Interviewer: How does a binder grip a surface where carboxylates, which prefer water, crowd around a few nonpolar side chains and a cysteine-bearing loop? That is the problem at this site on the ferredoxin reductase component of 3-ketosteroid-9-alpha-monooxygenase from Actinomycetes.

The target is: MVVQLDGETHTVSWPRHAKLLDVLLDRGLDAPFSCREGHCGACACTLRRGKVNMEVNDVLEQQDLDEGLILACQSRPETDSVEVTYDE

The starting nanobody is: EVQLVESGGGLVEAGGSLRLSCVASGLTVSTSAMAWFRQVPGQEREFVSHIWGPRGFTYYADSVKGRFTISRDNAKNAMYLQMNELKPDDTAVYYCAAAAKPPRNAQNSGNFLFWGQGTQVTVSS

The two are predicted to dock like this:
Amino acid sequence: MVVQLDGETHTVSWPRHAKLLDVLLDRGLDAPFSCREGHCGACACTLRRGKVNMEVNDVLEQQDLDEGLILACQSRPETDSVEVTYDE
Amino acid sequence: EVQLVESGGGLVEAGGSLRLSCVASGLTVSTSAMAWFRQVPGQEREFVSHIWGPRGFTYYADSVKGRFTISRDNAKNAMYLQMNELKPDDTAVYYCAAAAKPPRNAQNSGNFLFWGQGTQVTVSS
């Protein structure tokens, strides 16, 4: 997968069982979070390419989803190629 | 330069209400990660609430959930904390905090770059 964070682009491996936030933090990236439970939206980023599943989503509404927002702390990949950005 | 100025603190009886304000300059409240923390002397700053994101996503510490409401007003470039059903345990200096982008672990005061000078809230029994 590809992630844009703080003006830099990173390519990281994202296994299907793993949450996006955990992958980014394990890689040492400075990804934002707060609750890590799907309730607060602090981990939100924009999905540019691919598809994800969110386990818990108590905060993003349909207008957010239509704009491509996902919760990194709750997302697992559905597709082999995924791109996200925090720089929007 | 970034400045955050808190106001609205004071002395209030238990069960009462206060509304704190944080007016910002040098950053835009609607596009920044904004938070309230509080501190009792001899203790670390405690997370109270934060607000951020395009729709103003909110989150609260368990100790204040249901009693406090965070909000922001883009026209005034301000953030607010409405505090209802105040308890003596809510007595603290309340701080407005900001970061230009969402920090890792937004409940950790050490990850915020900009701070106000604080406003004292005292709740008497």
């Amino acid at each position: 997968m590809v992630v844009q964070l703080d003006g830099e682009t990173h390519t990281v491996s994202w296994p299907r069982h793993a949450k996006l936030l955990d992958v980014l933090l394990d890689r040492g990236l400075d990804a934002p979070f707060s609750c890590r439970e799907g309730h607060c939206g602090a981990c939100a980023c924009t999905l540019r390419r691919g598809k994800v599943n969110m386990e818990v989503n108590d905060v993003l509404e349909q207008q957010d989803l239509d704009e491509g927002l996902i919760l990194a702390c709750q997302s697992r990949p559905e597709t082999d190629s995924v791109e996200v950005t925090y720089d929007e | 330069e970034v400045q955050l100025v808190e106001s609205g603190g004071g002395l209030v009886e238990a069960g009462g209400s206060l509304r704190l304000s944080c007016v910002a300059s040098g950053l835009t409240v609607s596009t920044s990660a904004m938070a309230w923390f509080r501190q009792v002397p001899g203790q670390e700053r405690e997370f109270v609430s934060h607000i951020w994101g395009p729709r103003g996503f909110t989150y609260y510490a368990d100790s204040v959930k249901g009693r406090f409401t965070i909000s922001r007003d883009n026209a005034k470039n301000a953030m607010y904390l409405q505090m209802n059903e105040l308890k003596p345990d809510d007595t603290a200096v309340y701080y407005c905090a900001a970061a230009a982008k969402p920090p890792r672990n937004a409940q950790n005061s050490g990850n915020f770059l900009f701070w106000g000078q604080g406003t004292q809230v005292t709740v008497s029994s």

Designer: The structures and binding effects here are computed, so experiments might show something different. Numbering is sequential along each chain, with no antibody scheme. Initially, the binder's CDR2 loop covers target Cys40 through Ala42 and reaches Val59 and its neighbours, while CDR3 hydrogen-bonds to the backbone of target Phe33.

Interviewer: What do p.His50Ser and p.Phe57Leu do in CDR2?

Designer: Predicted binding is greatly reduced. Binder His50 normally hydrogen-bonds to target Ser34, and Phe57 rests against target Gly41, Val59, Leu60 and Asp64. Smaller side chains may leave gaps, but the mutant cannot be placed reliably.

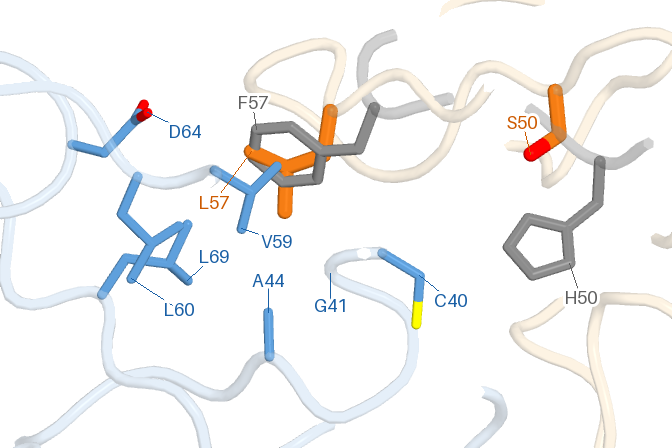
Mutations p.Phe57Leu and p.His50Ser, with old side chains gray, new ones orange, and target residues, including Cys40, Val59 and Leu60, blue. In every panel, a dashed line is a polar contact in that particular model; the text follows the consensus of the predictions, so the two can differ.

Interviewer: And p.Pro54Lys with p.Thr58Glu?

Designer: Predicted binding is essentially unchanged, so the starting design stays. Binder Lys54 gains a salt bridge to target Glu67, but Arg104 loses its bridge to target Asp30, perhaps cancelling the gain. Either residue at binder position 58 only grazes the target.

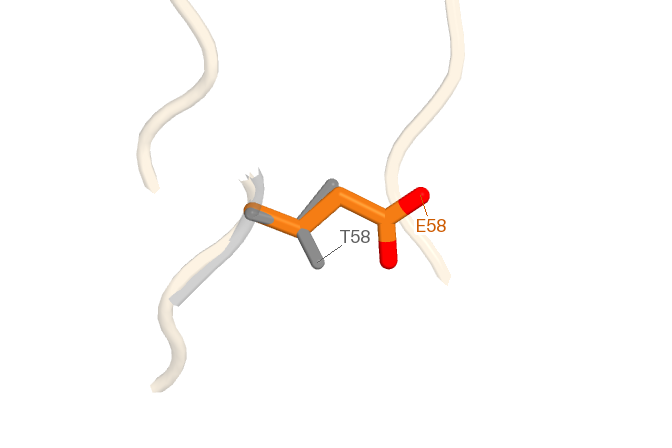
Mutation p.Thr58Glu, with no target residue near enough to draw.

Interviewer: What about p.Pro54Arg, p.Phe57Trp and p.Asn105Asp?

Designer: Predicted affinity increases, making this the best design so far. Binder Arg54 pairs with target Glu67, and Arg104 again loses its bridge. Trp57 gives up target Asp64 and reaches Ala44 and Leu69, while binder Asp105 keeps the asparagine's contacts. The larger ring plausibly suits this nonpolar patch, though no mutation is tested alone.

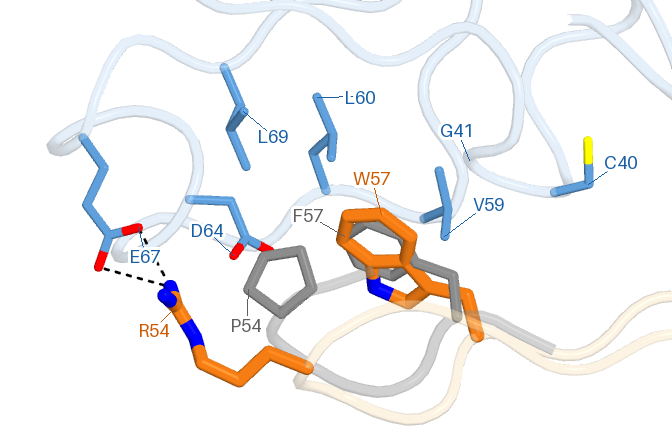
Mutations p.Phe57Trp and p.Pro54Arg, with target Val59, Leu60, Glu67 and Leu69.

Interviewer: From there, p.Tyr59Glu, p.Arg104Lys and p.Ala106Gly?

Designer: This mutant is predicted to bind far worse, with no dependable placement. Binder Tyr59 otherwise lies against target Cys35, His39 and Cys40, while Arg104 and Ala106 engage target Phe33. Losing the ring and loosening CDR3 with glycine could both hurt.

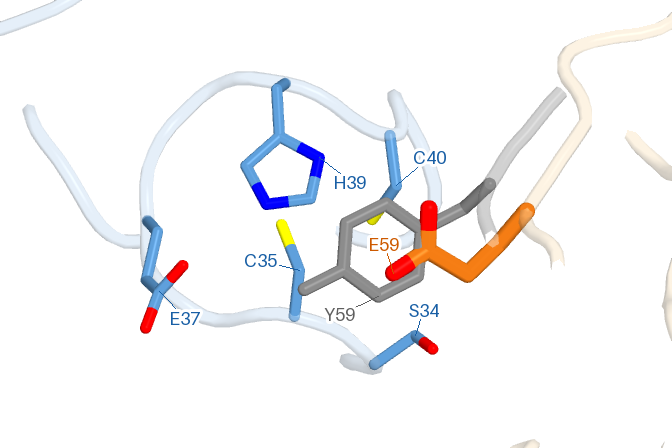
Mutation p.Tyr59Glu, with target Cys35, His39 and Cys40.

Interviewer: How about p.Arg55Gly, p.Pro102Ala and p.Gln107Pro?

Designer: Predicted affinity decreases sharply, and the binding geometry is uncertain. Glycine cannot replace binder Arg55's salt bridges to target Glu61 and Asp64, and proline probably forfeits Gln107's hydrogen bond to target Ser34. Binder Pro102 has little contact to lose.

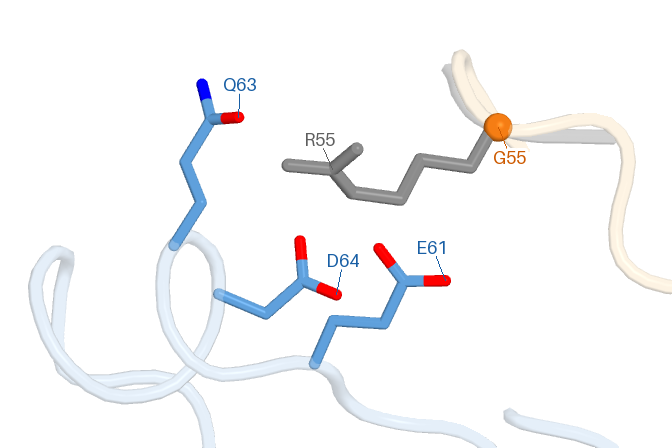
Mutation p.Arg55Gly, overlaid on the earlier design's pose, with target Glu61, Gln63 and Asp64.

Interviewer: What follows from p.Ala33Phe and p.Arg104Leu?

Designer: The modelled interface improves greatly, and both are carried forward. In CDR1, the binder's new Phe33 reaches target Ala42, where alanine makes no lasting contact. Binder Leu104 lies against target Asp30 and Phe33 and adds a backbone hydrogen bond to the latter. Binder Pro102 also takes over from Trp52 against target Ala42. Better nonpolar fit, from either mutation or both, may explain the gain.

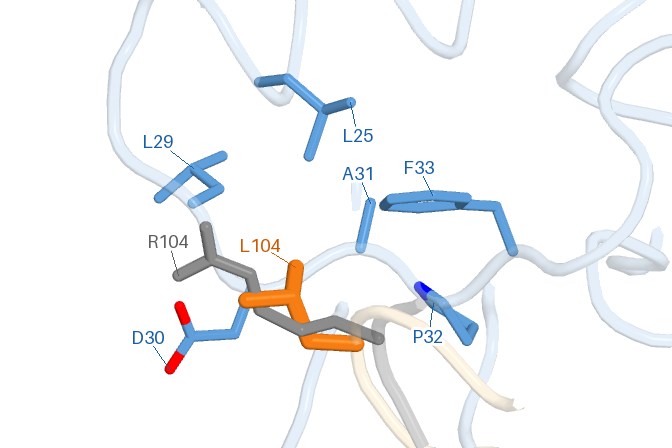
Mutation p.Arg104Leu, with target Leu25, Asp30 and Phe33.

Interviewer: And p.Ala99Val, p.Ala100Pro and p.Pro103Ala in CDR3?

Designer: Predicted binding is improved, giving a new best design so far. Binder positions 99 and 100 make no steady target contact before or after. Ala103 loses the proline's backbone hydrogen bond to target Phe33, while binder Leu104 gains one to target Ala31. The loop may settle differently, but contacts alone don't explain the gain.

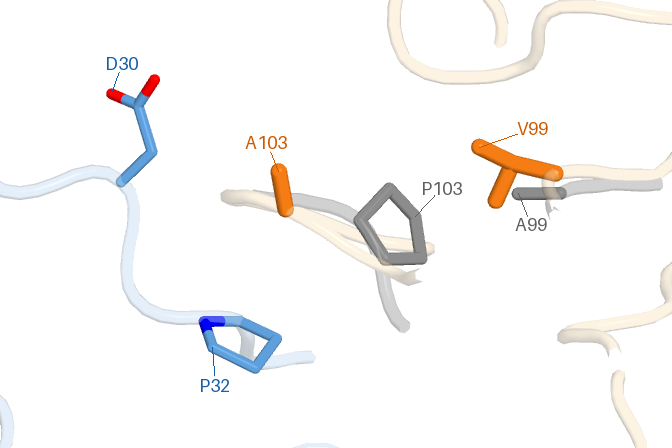
Mutations p.Pro103Ala and p.Ala99Val, with target Asp30 and Pro32.

Interviewer: What of p.Trp57Gln, p.Lys101His and p.Asp105Leu?

Designer: Together they are predicted to weaken binding severely, leaving no trustworthy pose. They remove the tryptophan ring, the lysine that bridges to target Asp6 and Asp87, and the aspartate against target Phe33, so several losses may combine.

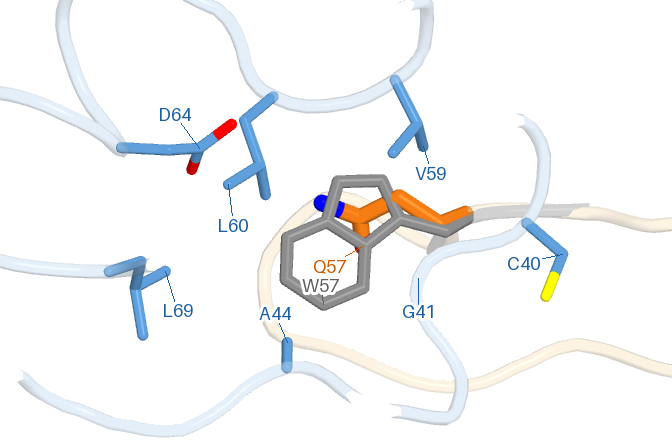
Mutation p.Trp57Gln, overlaid on the earlier design's pose, with target Ala44, Val59, Leu60 and Leu69.

Interviewer: Take p.His50Tyr with p.Arg55Gln.

Designer: The modelled interface deteriorates badly. Binder Tyr50 still touches target Ser34, but loses that hydrogen bond and the contact with Cys40. Binder Gln55 hydrogen-bonds to target Asp64, yet a neutral amide cannot supply arginine's salt bridges.

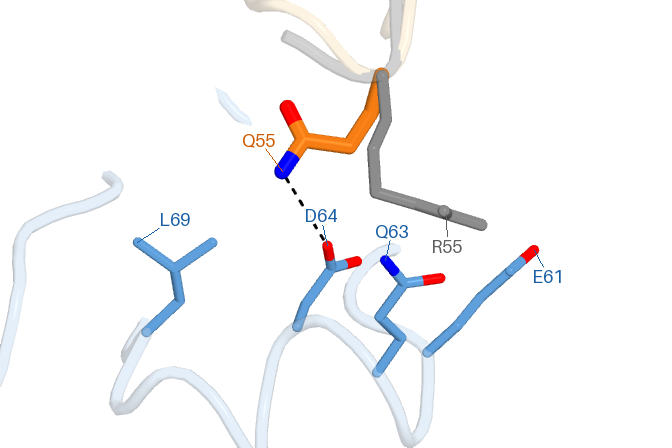
Mutation p.Arg55Gln, with target Glu61, Gln63 and Asp64.

Interviewer: What happens with p.Trp57Phe, p.Leu104Arg and p.Asp105Gly?

Designer: Predicted affinity decreases steeply. Binder Phe57 falls short of target Ala44 and Leu69. Binder Arg104 lacks leucine's backbone hydrogen bonds to target Ala31 and Phe33, and Gly105 only brushes the latter, so both loops appear to lose grip.

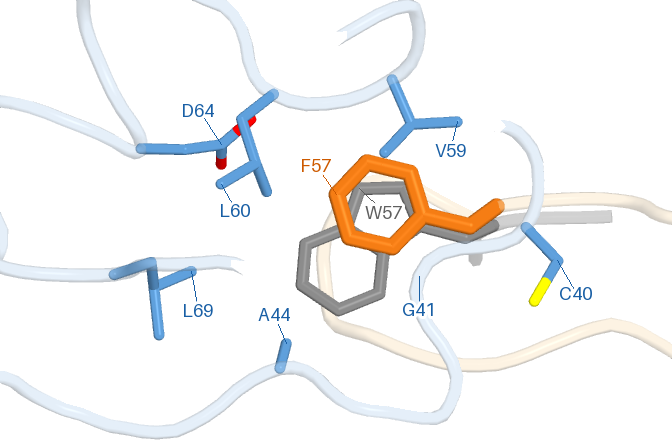
Mutation p.Trp57Phe, with target Ala44, Val59, Leu60 and Leu69.

Interviewer: And p.Tyr59Asp with p.Lys101Gln?

Designer: Predicted binding is reduced. Binder Asp59 gains a hydrogen bond to target His39 and keeps Cys40, but loses Cys35. Binder Gln101 merely skims target Tyr86, without the bridges to Asp6 and Asp87. The new bond apparently cannot repay those losses.

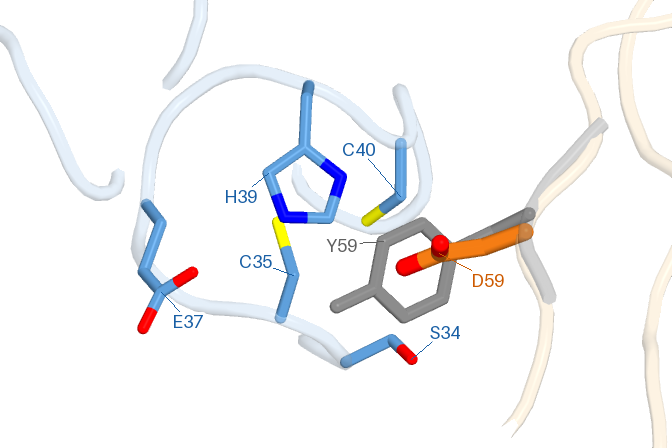
Mutation p.Tyr59Asp, with target Cys35, His39 and Cys40.

Interviewer: How do p.Phe33Val, p.Arg55His and p.Leu104Ala fare?

Designer: The mutant is predicted to bind much worse. Binder Val33 misses target Ala42, and His55 offers a hydrogen bond to target Asp64 in place of salt bridges. Binder Ala104 keeps its backbone bond to target Phe33 but loses Asp30 and Ala31. Each replacement seems too short.

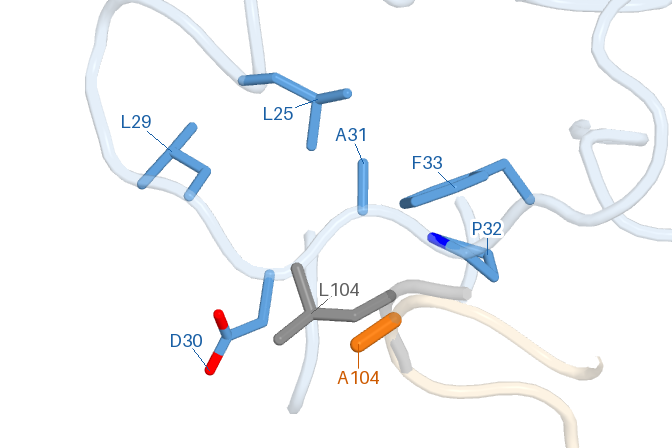
Mutation p.Leu104Ala, with target Asp30, Ala31 and Phe33.

Interviewer: What about p.Tyr59Phe, p.Leu104Val and p.Asp105Glu?

Designer: Predicted binding is strongly reduced. Binder Phe59 retains the tyrosine's packing, and Glu105 adds a backbone bond to target Phe33. Binder Val104 loses the backbone bonds to target Ala31 and Phe33, a possible cause, although its neighbours gain contacts.

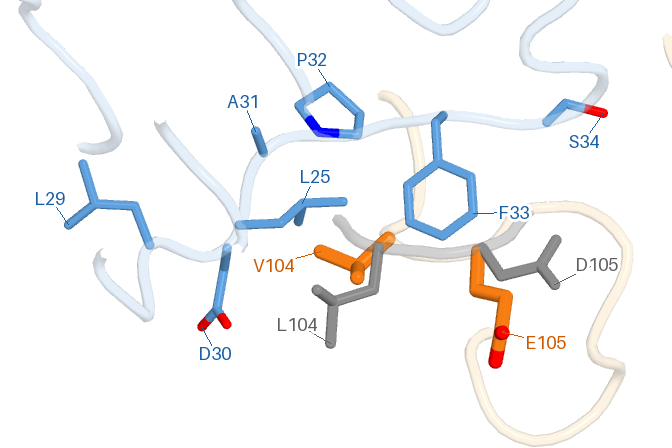
Mutations p.Leu104Val and p.Asp105Glu, with target Asp30, Ala31 and Phe33.

Interviewer: And p.Arg54Leu, p.Leu104Ile and p.Asp105Ser?

Designer: They are predicted to weaken binding greatly. Binder Leu54 cannot pair with target Glu67, and Ile104 loses the backbone bond to target Ala31, while Ser105 still meets target Phe33. Isoleucine, like valine, branches near the backbone, which might disturb this loop.

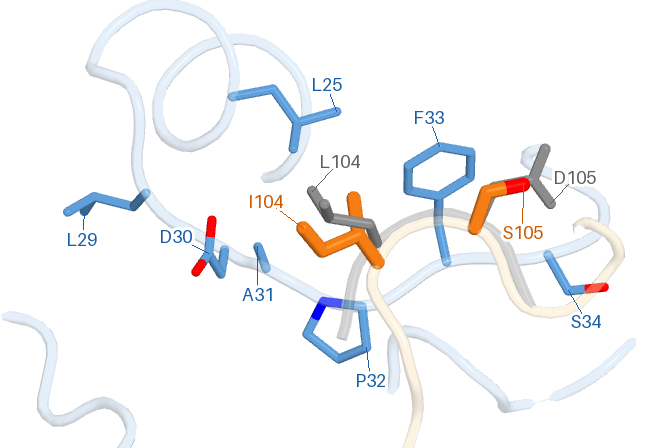
Mutations p.Leu104Ile and p.Asp105Ser, with target Asp30, Ala31 and Phe33.

Interviewer: Consider p.Arg54Gly, p.Trp57Arg and p.Leu104Arg.

Designer: The modelled interface deteriorates sharply. Binder Arg57 and Arg104 form salt bridges to target Asp64 and Asp30, respectively. However, the bridge to target Glu67, most of tryptophan's packing and leucine's backbone bonds disappear. Charge pairing seems a poor substitute for fit here.

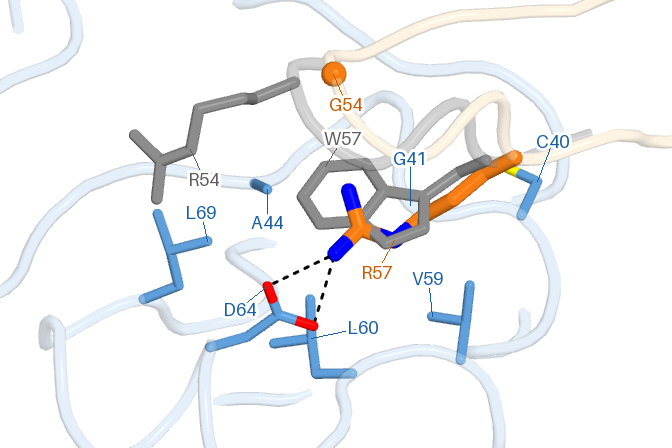
Mutations p.Trp57Arg and p.Arg54Gly, with target Val59, Asp64 and Glu67.

Interviewer: What do p.Trp57Phe, p.Leu104Arg and p.Asp105Asn give?

Designer: A large decrease in predicted affinity. These restore starting residues. Binder Arg104 bridges to target Asp30, and Asn105 bonds to target Phe33's backbone. Yet leucine's backbone bonds are gone, and binder Phe57 again misses target Ala44 and Leu69.

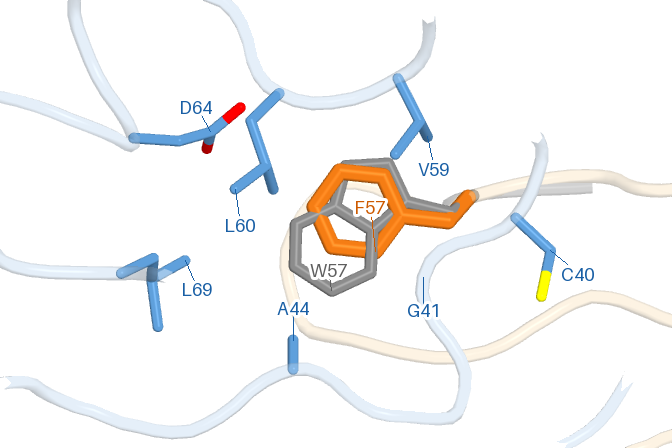
Mutation p.Trp57Phe, with target Ala44, Val59, Asp64 and Leu69.

Interviewer: Which design is best overall?

Designer: The one combining p.Ala33Phe, p.Pro54Arg, p.Phe57Trp, p.Ala99Val, p.Ala100Pro, p.Pro103Ala, p.Arg104Leu and p.Asn105Asp. It is predicted to bind far better than the start, with a confidently modelled interface.

Its sequence is: EVQLVESGGGLVEAGGSLRLSCVASGLTVSTSFMAWFRQVPGQEREFVSHIWGRRGWTYYADSVKGRFTISRDNAKNAMYLQMNELKPDDTAVYYCAAVPKPALDAQNSGNFLFWGQGTQVTVSS

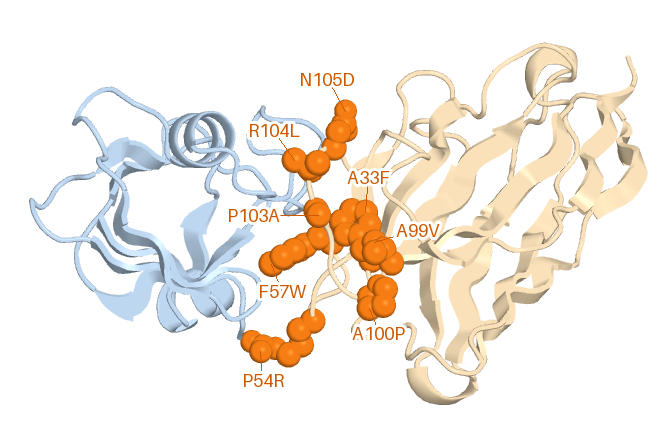
The whole final complex, with the target pale blue, the binder pale orange and side chains that differ from the start as orange spheres.

Interviewer: So what does this target want from a binder?

Designer: Because the mutations come in groups, individual preferences are inferences. The predictions favor a large aromatic at binder position 57, spanning target Gly41, Ala44, Val59, Leu60 and Leu69. They favor rings at binder positions 33 and 59 against target Ala42 and the cysteines, respectively, and leucine at binder position 104, with its backbone bonded to target Ala31 and Phe33.

Around that packing, they favor binder His50 and Gln107 hydrogen-bonding to target Ser34, and positive side chains facing the acids: Arg54 for target Glu67, Arg55 for target Glu61 and Asp64, and Lys101 for target Asp6 and Asp87. They disfavor shrinking the packing residues, neutralizing those charges, or putting arginine at binder position 57 or 104 just because a carboxylate lies nearby.